The target is a DUF6877 family protein from Lacticaseibacillus.

Target sequence: MSEDAKRVEEYADRLTKVANKIPIEMLEDIQKRMGDWALSGQSMGAPYIGNLVKNAERMADMAEAEK

Starting nanobody, numbered sequentially along the chain: QVQLQESGGGLVQAGGSLRLSCAASRSISSFLFTNWYRQPPGMQRELVATIFKNGNTVYADSVKGRFTISRDRARNTVYLQMNSLKPEDTGVYYCNAFAVDSSTGRLLVYWGQGTQVTVSS

Here is the predicted structure of the unmutated complex.
């Protein structure tokens, strides 16, 4: 498995774990950005993609803290 | 190469139910996400529901409690069960999937052609 394939699967797994805790509009935006990035031939291991997932995790952490 | 084909759309009265199917030409076991989108007349396409590789699901607030996304790995098919339909649910429903191409390691995005759902009052 390529390094990009491993990274994409890591990001997908992390996103899956927090998806129920974020607005669906955020999930939609992340999916669109990941797809556009990949379609343009750019590396899925780039910091840009990692930051999308980190932002989703931060949003989910904030939502959990409010409970 | 994955092809997605939606079916099950049609005309239904408000309060009715429909079950949409999205048949994949290859195994869905390795899909990262599978989505249902809808596009109401004259509006932008919007995400309705997602099912993840591990089986977790997410729904738009407007459909929670009425719609259920599910899958049958043996038939390589993802479903959208739509209950208590409202006229505002009218639109073209699209299946969309994200997969890793095992030969290249790239993320691939697939769309179906869409199936029309019309809910009359």

All structures and effects on binding described here are computed predictions, not measurements.

Trial 1 makes the swap V100A, and predicted affinity is lower than for the starting design. Val100, in the binder's CDR3, rests against target Ala5 and Val8, whereas alanine reaches only Val8. The shorter side chain probably leaves this nonpolar helix surface less well covered, and new contacts elsewhere with target Gln31 and Met34 do not compensate. The starting design remains the current lead.

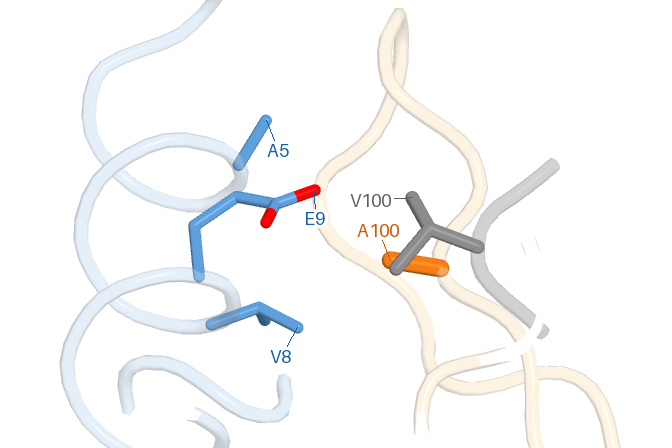
V100A, with the old side chain in gray, the new one in orange, and target Ala5, Val8 and Glu9 in blue. Throughout, dashed lines are the polar contacts of just the one model drawn; the description keeps to bonds found in a majority of the models.

Trial 2, L32V+L107E, is predicted to weaken binding greatly. In CDR1, Val32 meets target Ala12 just as leucine does. In CDR3, Leu107 lies against target Met34, Ala38 and Met44, but glutamate keeps only Met44, and contacts elsewhere with target Ala19, Glu28 and Gln31 fall away. A charge on a hydrophobic patch is the likelier cause, though this trial cannot separate the swaps. Both are dropped.

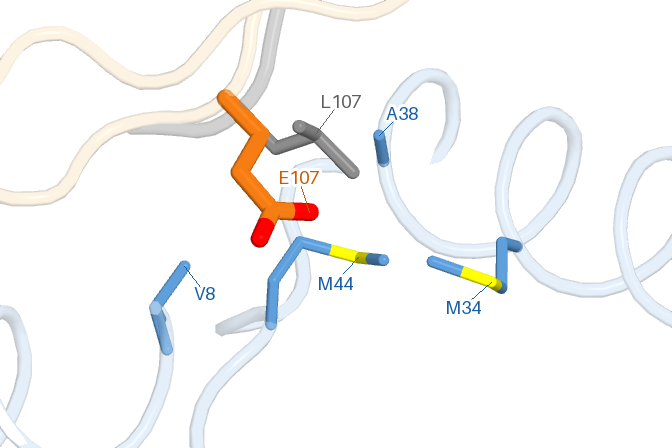
L107E with target Val8, Met34, Ala38 and Met44.

In trial 3, F98T, the modelled interface deteriorates. The ring of CDR3 Phe98 leans on target Gln31, while threonine finds no lasting partner. A small side chain seems unable to span the distance to that helix, so Phe98 stays.

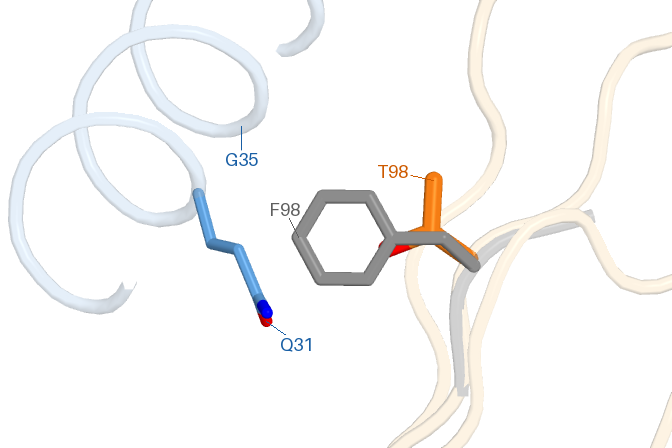
F98T beside target Gln31 and Gly35.

Trial 4 tests T104I, and predicted affinity is lower. This CDR3 position only grazes target Ser2 with either side chain, and binder Phe33 and Phe98 even gain contact with target Met34. The contacts do not explain the loss, and the swap is discarded.

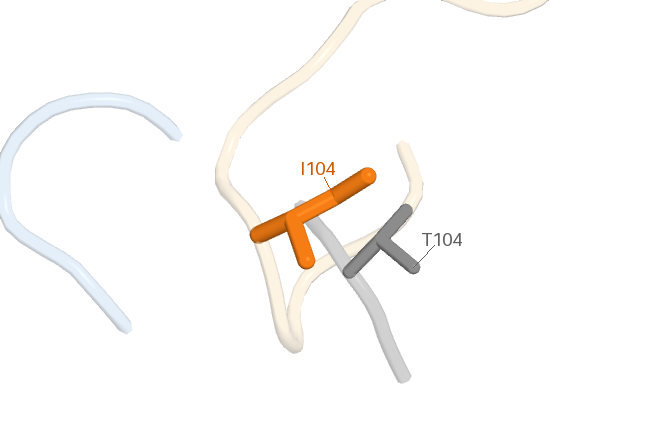
T104I, with no target residue near enough to draw.

Trial 5, F98D, gives a much lower predicted affinity. Like threonine, aspartate gives up the ring's contact with target Gln31, and the binder's framework Tyr37 also parts from target Glu28. Both replacements lack the reach of phenylalanine, and aspartate may pay a further price for bringing a charge close to the interface. The current lead is unchanged.

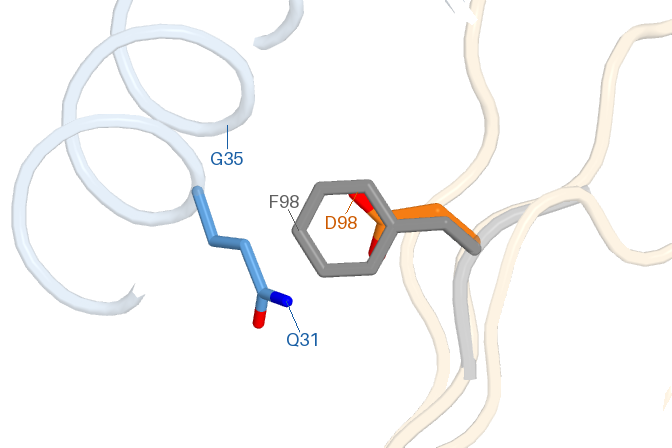
F98D beside target Gln31 and Gly35.

With L107Y in trial 6, the modelled interface deteriorates sharply. Tyrosine keeps target Met34 and Met44 and trades Ala38 for Val8. Elsewhere, binder Phe33 and Phe98 gain target Met34, while binder Tyr37 loses target Glu28. Plenty of contact remains, so the trouble may be fit: a flat ring with a hydroxyl is a poor copy of a branched aliphatic chain. Leucine is retained.

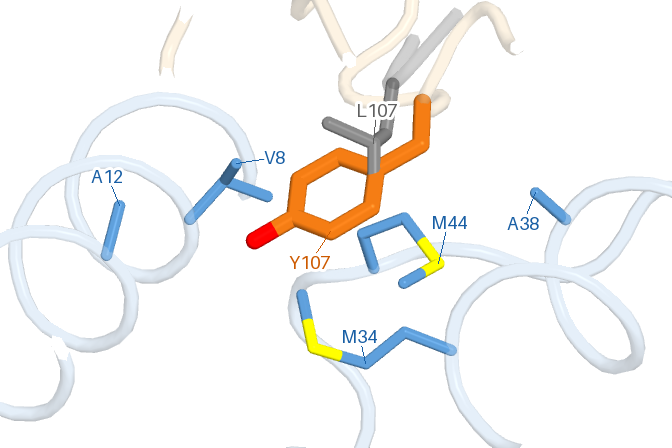
L107Y among target Val8, Ala12, Met34, Ala38 and Met44.

Trial 7, L107H, is also predicted to weaken binding by a wide margin. Histidine holds target Ala38 and Met44 but loses Met34, which binder Phe33 and Phe98 now touch. The polar imidazole probably matches this hydrophobic patch poorly in both shape and chemistry. The starting design is still the current lead.

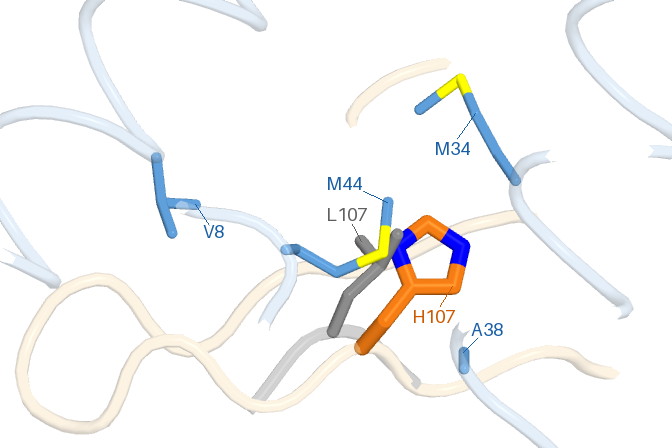
L107H with target Val8, Met34, Ala38 and Met44.

Trial 8 combines F52L+S102T, and predicted affinity is higher. In CDR2, Phe52 spans target Thr16, Ala19 and Leu27, while the smaller leucine meets only Ala19. In CDR3, Ser102 has no stable partner, and threonine brushes target Ala5 and Glu9. Around them, binder Phe33 gains target Leu27 and Met34, binder Asn56 gains target Asn20, and binder Val58 loses target Ala19. Less bulk at position 52 may let the neighbours settle closer, but neither swap can be credited alone. The pair is carried forward in the current lead.

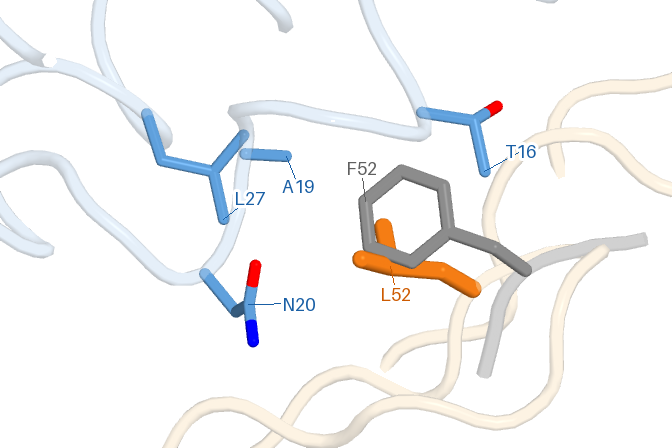
F52L facing target Thr16, Ala19, Asn20 and Leu27.

Trial 9, F33S, is predicted to weaken binding relative to this new lead. CDR1 Phe33 nestles among target Leu15, Leu27, Gln31 and Met34, and serine replaces all of that with a hydrogen bond to Gln31. Binder Ala60 and Val100 pick up target Ile24 and Val8, respectively. These gains apparently cannot repay the loss of the hydrophobic surface covered by the ring, and Phe33 stays.

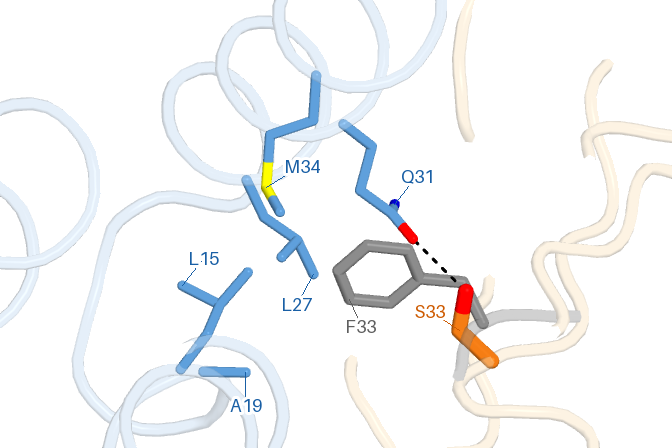
F33S among target Leu15, Ala19, Leu27, Gln31 and Met34.

Trial 10, R106E, leaves predicted affinity about the same. Neither arginine nor glutamate engages the target consistently from this CDR3 position, which probably explains why even a charge reversal is tolerated. The swap is not kept.

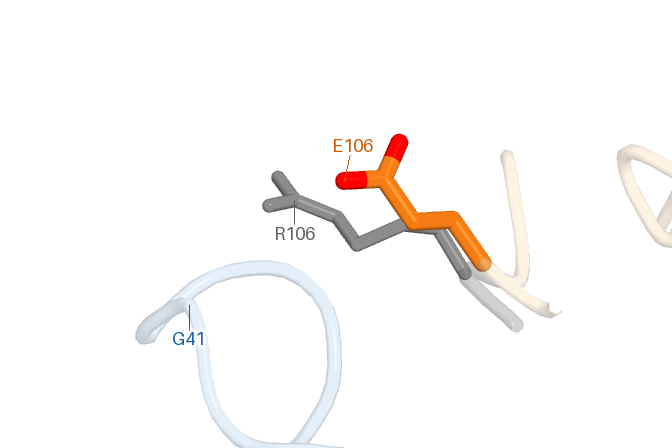
R106E near target Gly41.

In trial 11, G105V, the modelled interface is neither better nor worse. CDR3 Gly105 forms a main-chain hydrogen bond with the backbone of target Met44. Valine loses that bond and instead lies against target Asp4, Ala5 and Val8. The two ways of engaging the target appear to be worth about the same, and the current lead keeps glycine.

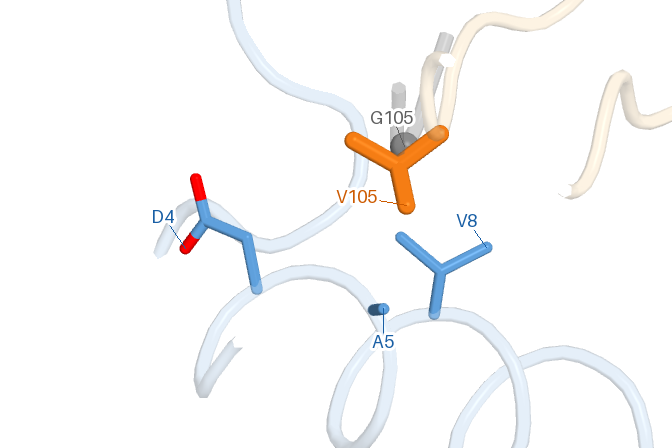
G105V with target Asp4, Ala5 and Val8.

Trial 12 makes V100L, and the modelled interface improves greatly. In the current lead, Val100 only skims target Val8 and Met44, while leucine sits firmly against both. CDR2 also shifts: Leu52 meets target Thr16, and binder Asn54 and Asn56 hydrogen-bond to that residue's backbone, although binder Phe33 loses target Leu27. Together with the alanine result, this suggests that position 100 needs enough aliphatic reach to fill the space between the proteins. This design becomes the current lead.

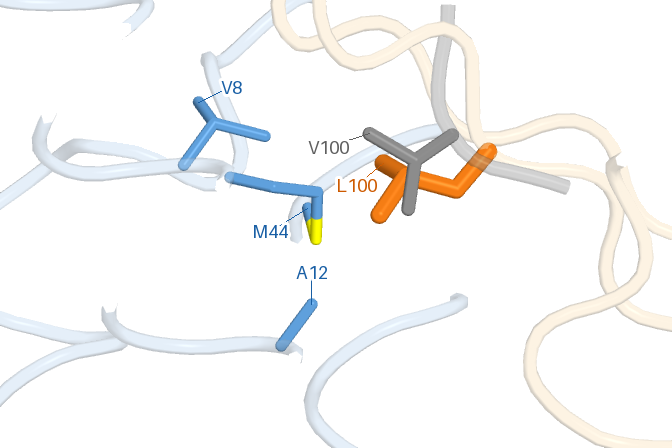
V100L facing target Val8, Ala12 and Met44.

Trial 13, Y59F+T104I, has little effect on predicted affinity. CDR2 position 59 brushes target Ile24 with or without its hydroxyl, and Ile104 gives up threonine's faint contact with target Asp4 and Ser43. Binder Tyr37 gains a hydrogen bond to target Glu28, while binder Thr102 loses target Glu9. The earlier penalty for T104I is not apparent here, though both the background and the accompanying swap differ. Neither swap is adopted.

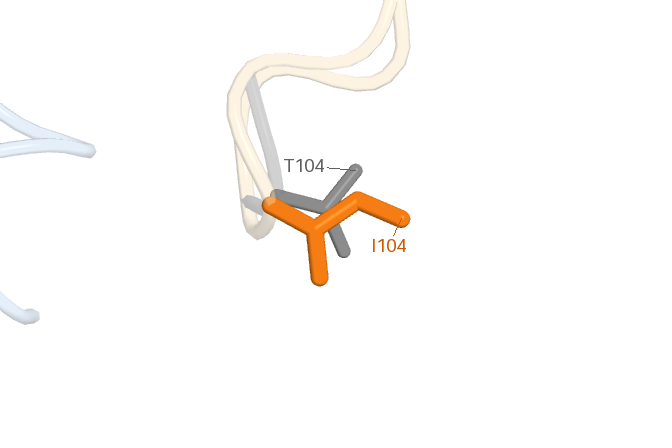
T104I, with no target residue within drawing distance.

Predicted affinity holds steady in trial 14, V109A. CDR3 Val109 makes only glancing contact with target Gly35, and alanine makes none that lasts. Binder Leu107 also slips off target Ala38 without evident cost. Position 109 looks peripheral, and the current lead keeps valine.

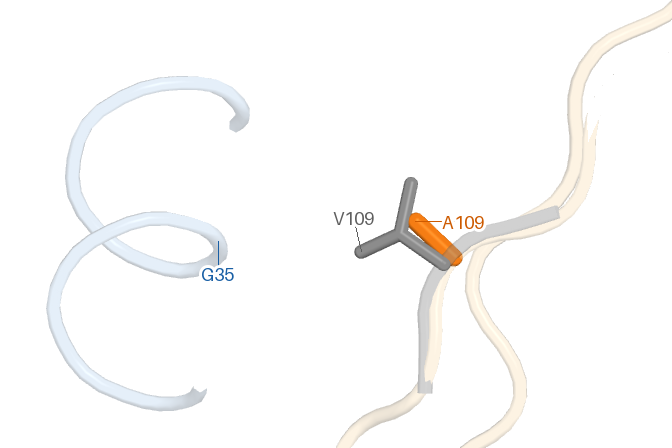
V109A near target Gly35.

Trial 15, N54D, is predicted to leave binding essentially unchanged. CDR2 Asn54 rests on target Thr16 and hydrogen-bonds to its backbone, whereas aspartate only grazes Thr16 and the adjacent Lys17. The bond may be worth little on balance, as is common when water can satisfy the same groups. Asn54 remains.

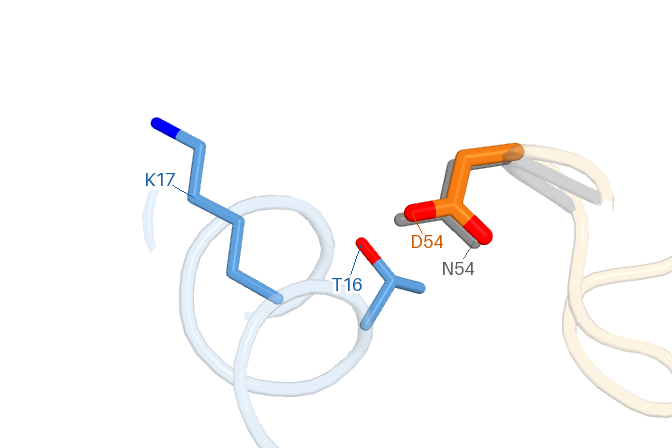
N54D beside target Thr16 and Lys17.

Trial 16 tests L107Q, and predicted affinity is far lower. Glutamine touches the same target residues as leucine: Met34, Ala38 and Met44. Elsewhere, binder Asn56 loses its bond to the target Thr16 backbone, while binder Phe33 and Ala60 gain target Leu27 and Ile24, respectively. Burying an amide against nonpolar side chains probably strips it of water with little in return. As with the other replacements here, reaching the patch does not seem to be enough, and the swap is rejected.

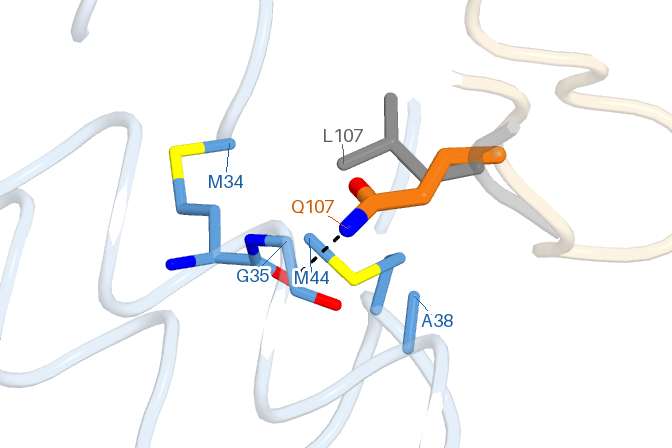
L107Q among target Met34, Gly35, Ala38 and Met44.

With Y59V in trial 17, the modelled interface fares about as well as before. Tyrosine and valine both sit at the edge of contact with target Ile24, so the aromatic ring appears to add little there. The current lead stands.

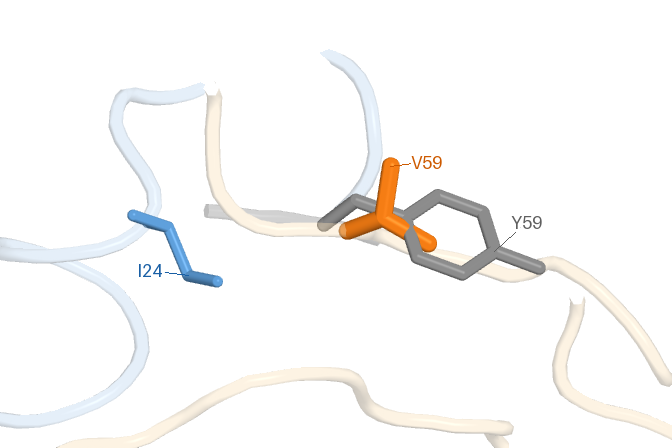
Y59V near target Ile24.

Trial 18, S103F, makes no appreciable difference to predicted affinity. This CDR3 position only skims target Ala5, whether it holds serine or phenylalanine. Added hydrophobic bulk presumably helps only where it has a surface to settle against. The swap is not kept.

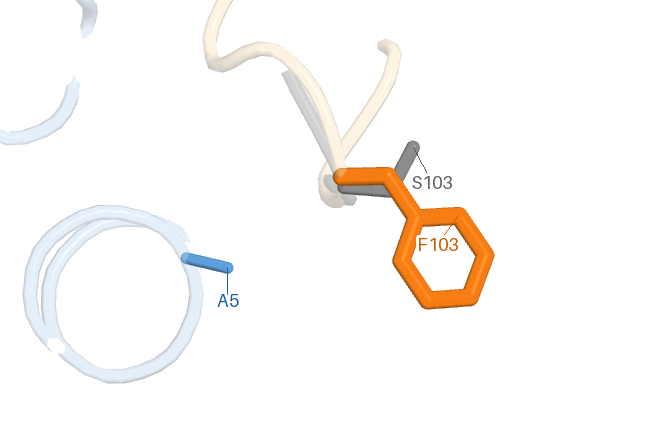
S103F near target Ala5.

The best design overall is the one from trial 12, which carries F52L+V100L+S102T. Its predicted affinity is far higher than that of the starting design, and its interface is modelled with confidence.

Final sequence: QVQLQESGGGLVQAGGSLRLSCAASRSISSFLFTNWYRQPPGMQRELVATILKNGNTVYADSVKGRFTISRDRARNTVYLQMNSLKPEDTGVYYCNAFALDTSTGRLLVYWGQGTQVTVSS

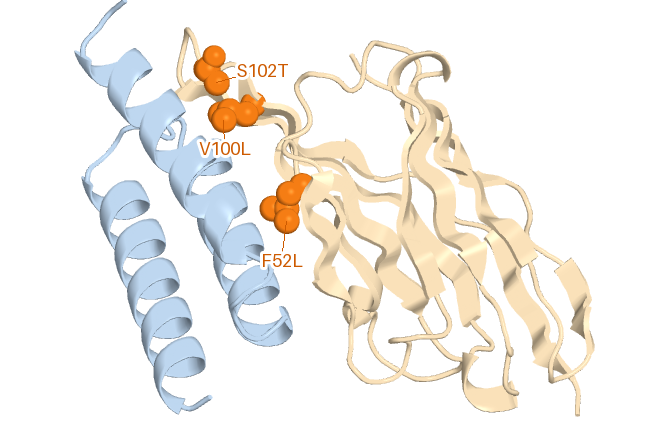
The whole final complex, with the target in pale blue, the binder in pale orange, and the side chains changed by F52L+V100L+S102T as orange spheres.

For this target, the predictions favor a binder that covers its nonpolar surfaces with closely fitting hydrophobic side chains. In CDR3, that means leucine at 107 against target Met34, Ala38 and Met44, and leucine rather than a shorter residue at 100 against target Val8 and Met44. Phenylalanine is preferred over the small polar replacements tried at binder position 33, which meets target Leu15, Gln31 and Met34, and at binder position 98, which also meets Gln31. Binder Leu52, on target Thr16 and Ala19, and binder Thr102, on target Val8 and Glu9, are favored as a pair.

The modelled interface also includes binder Leu47, Thr50 and Val58 along the target stretch from Asn20 to Glu28, and hydrogen bonds from binder Asn35 to target Gln31 and from binder Asn56 to the target Thr16 backbone, though no swap tests these. Binder positions 54, 59, 103, 105, 106 and 109 accept the swaps tried without predicted gain. The predictions argue against polar, charged or aromatic residues at 107, against shortening 100, and against trading the rings at 33 and 98 for small polar or charged side chains, even when a new hydrogen bond results.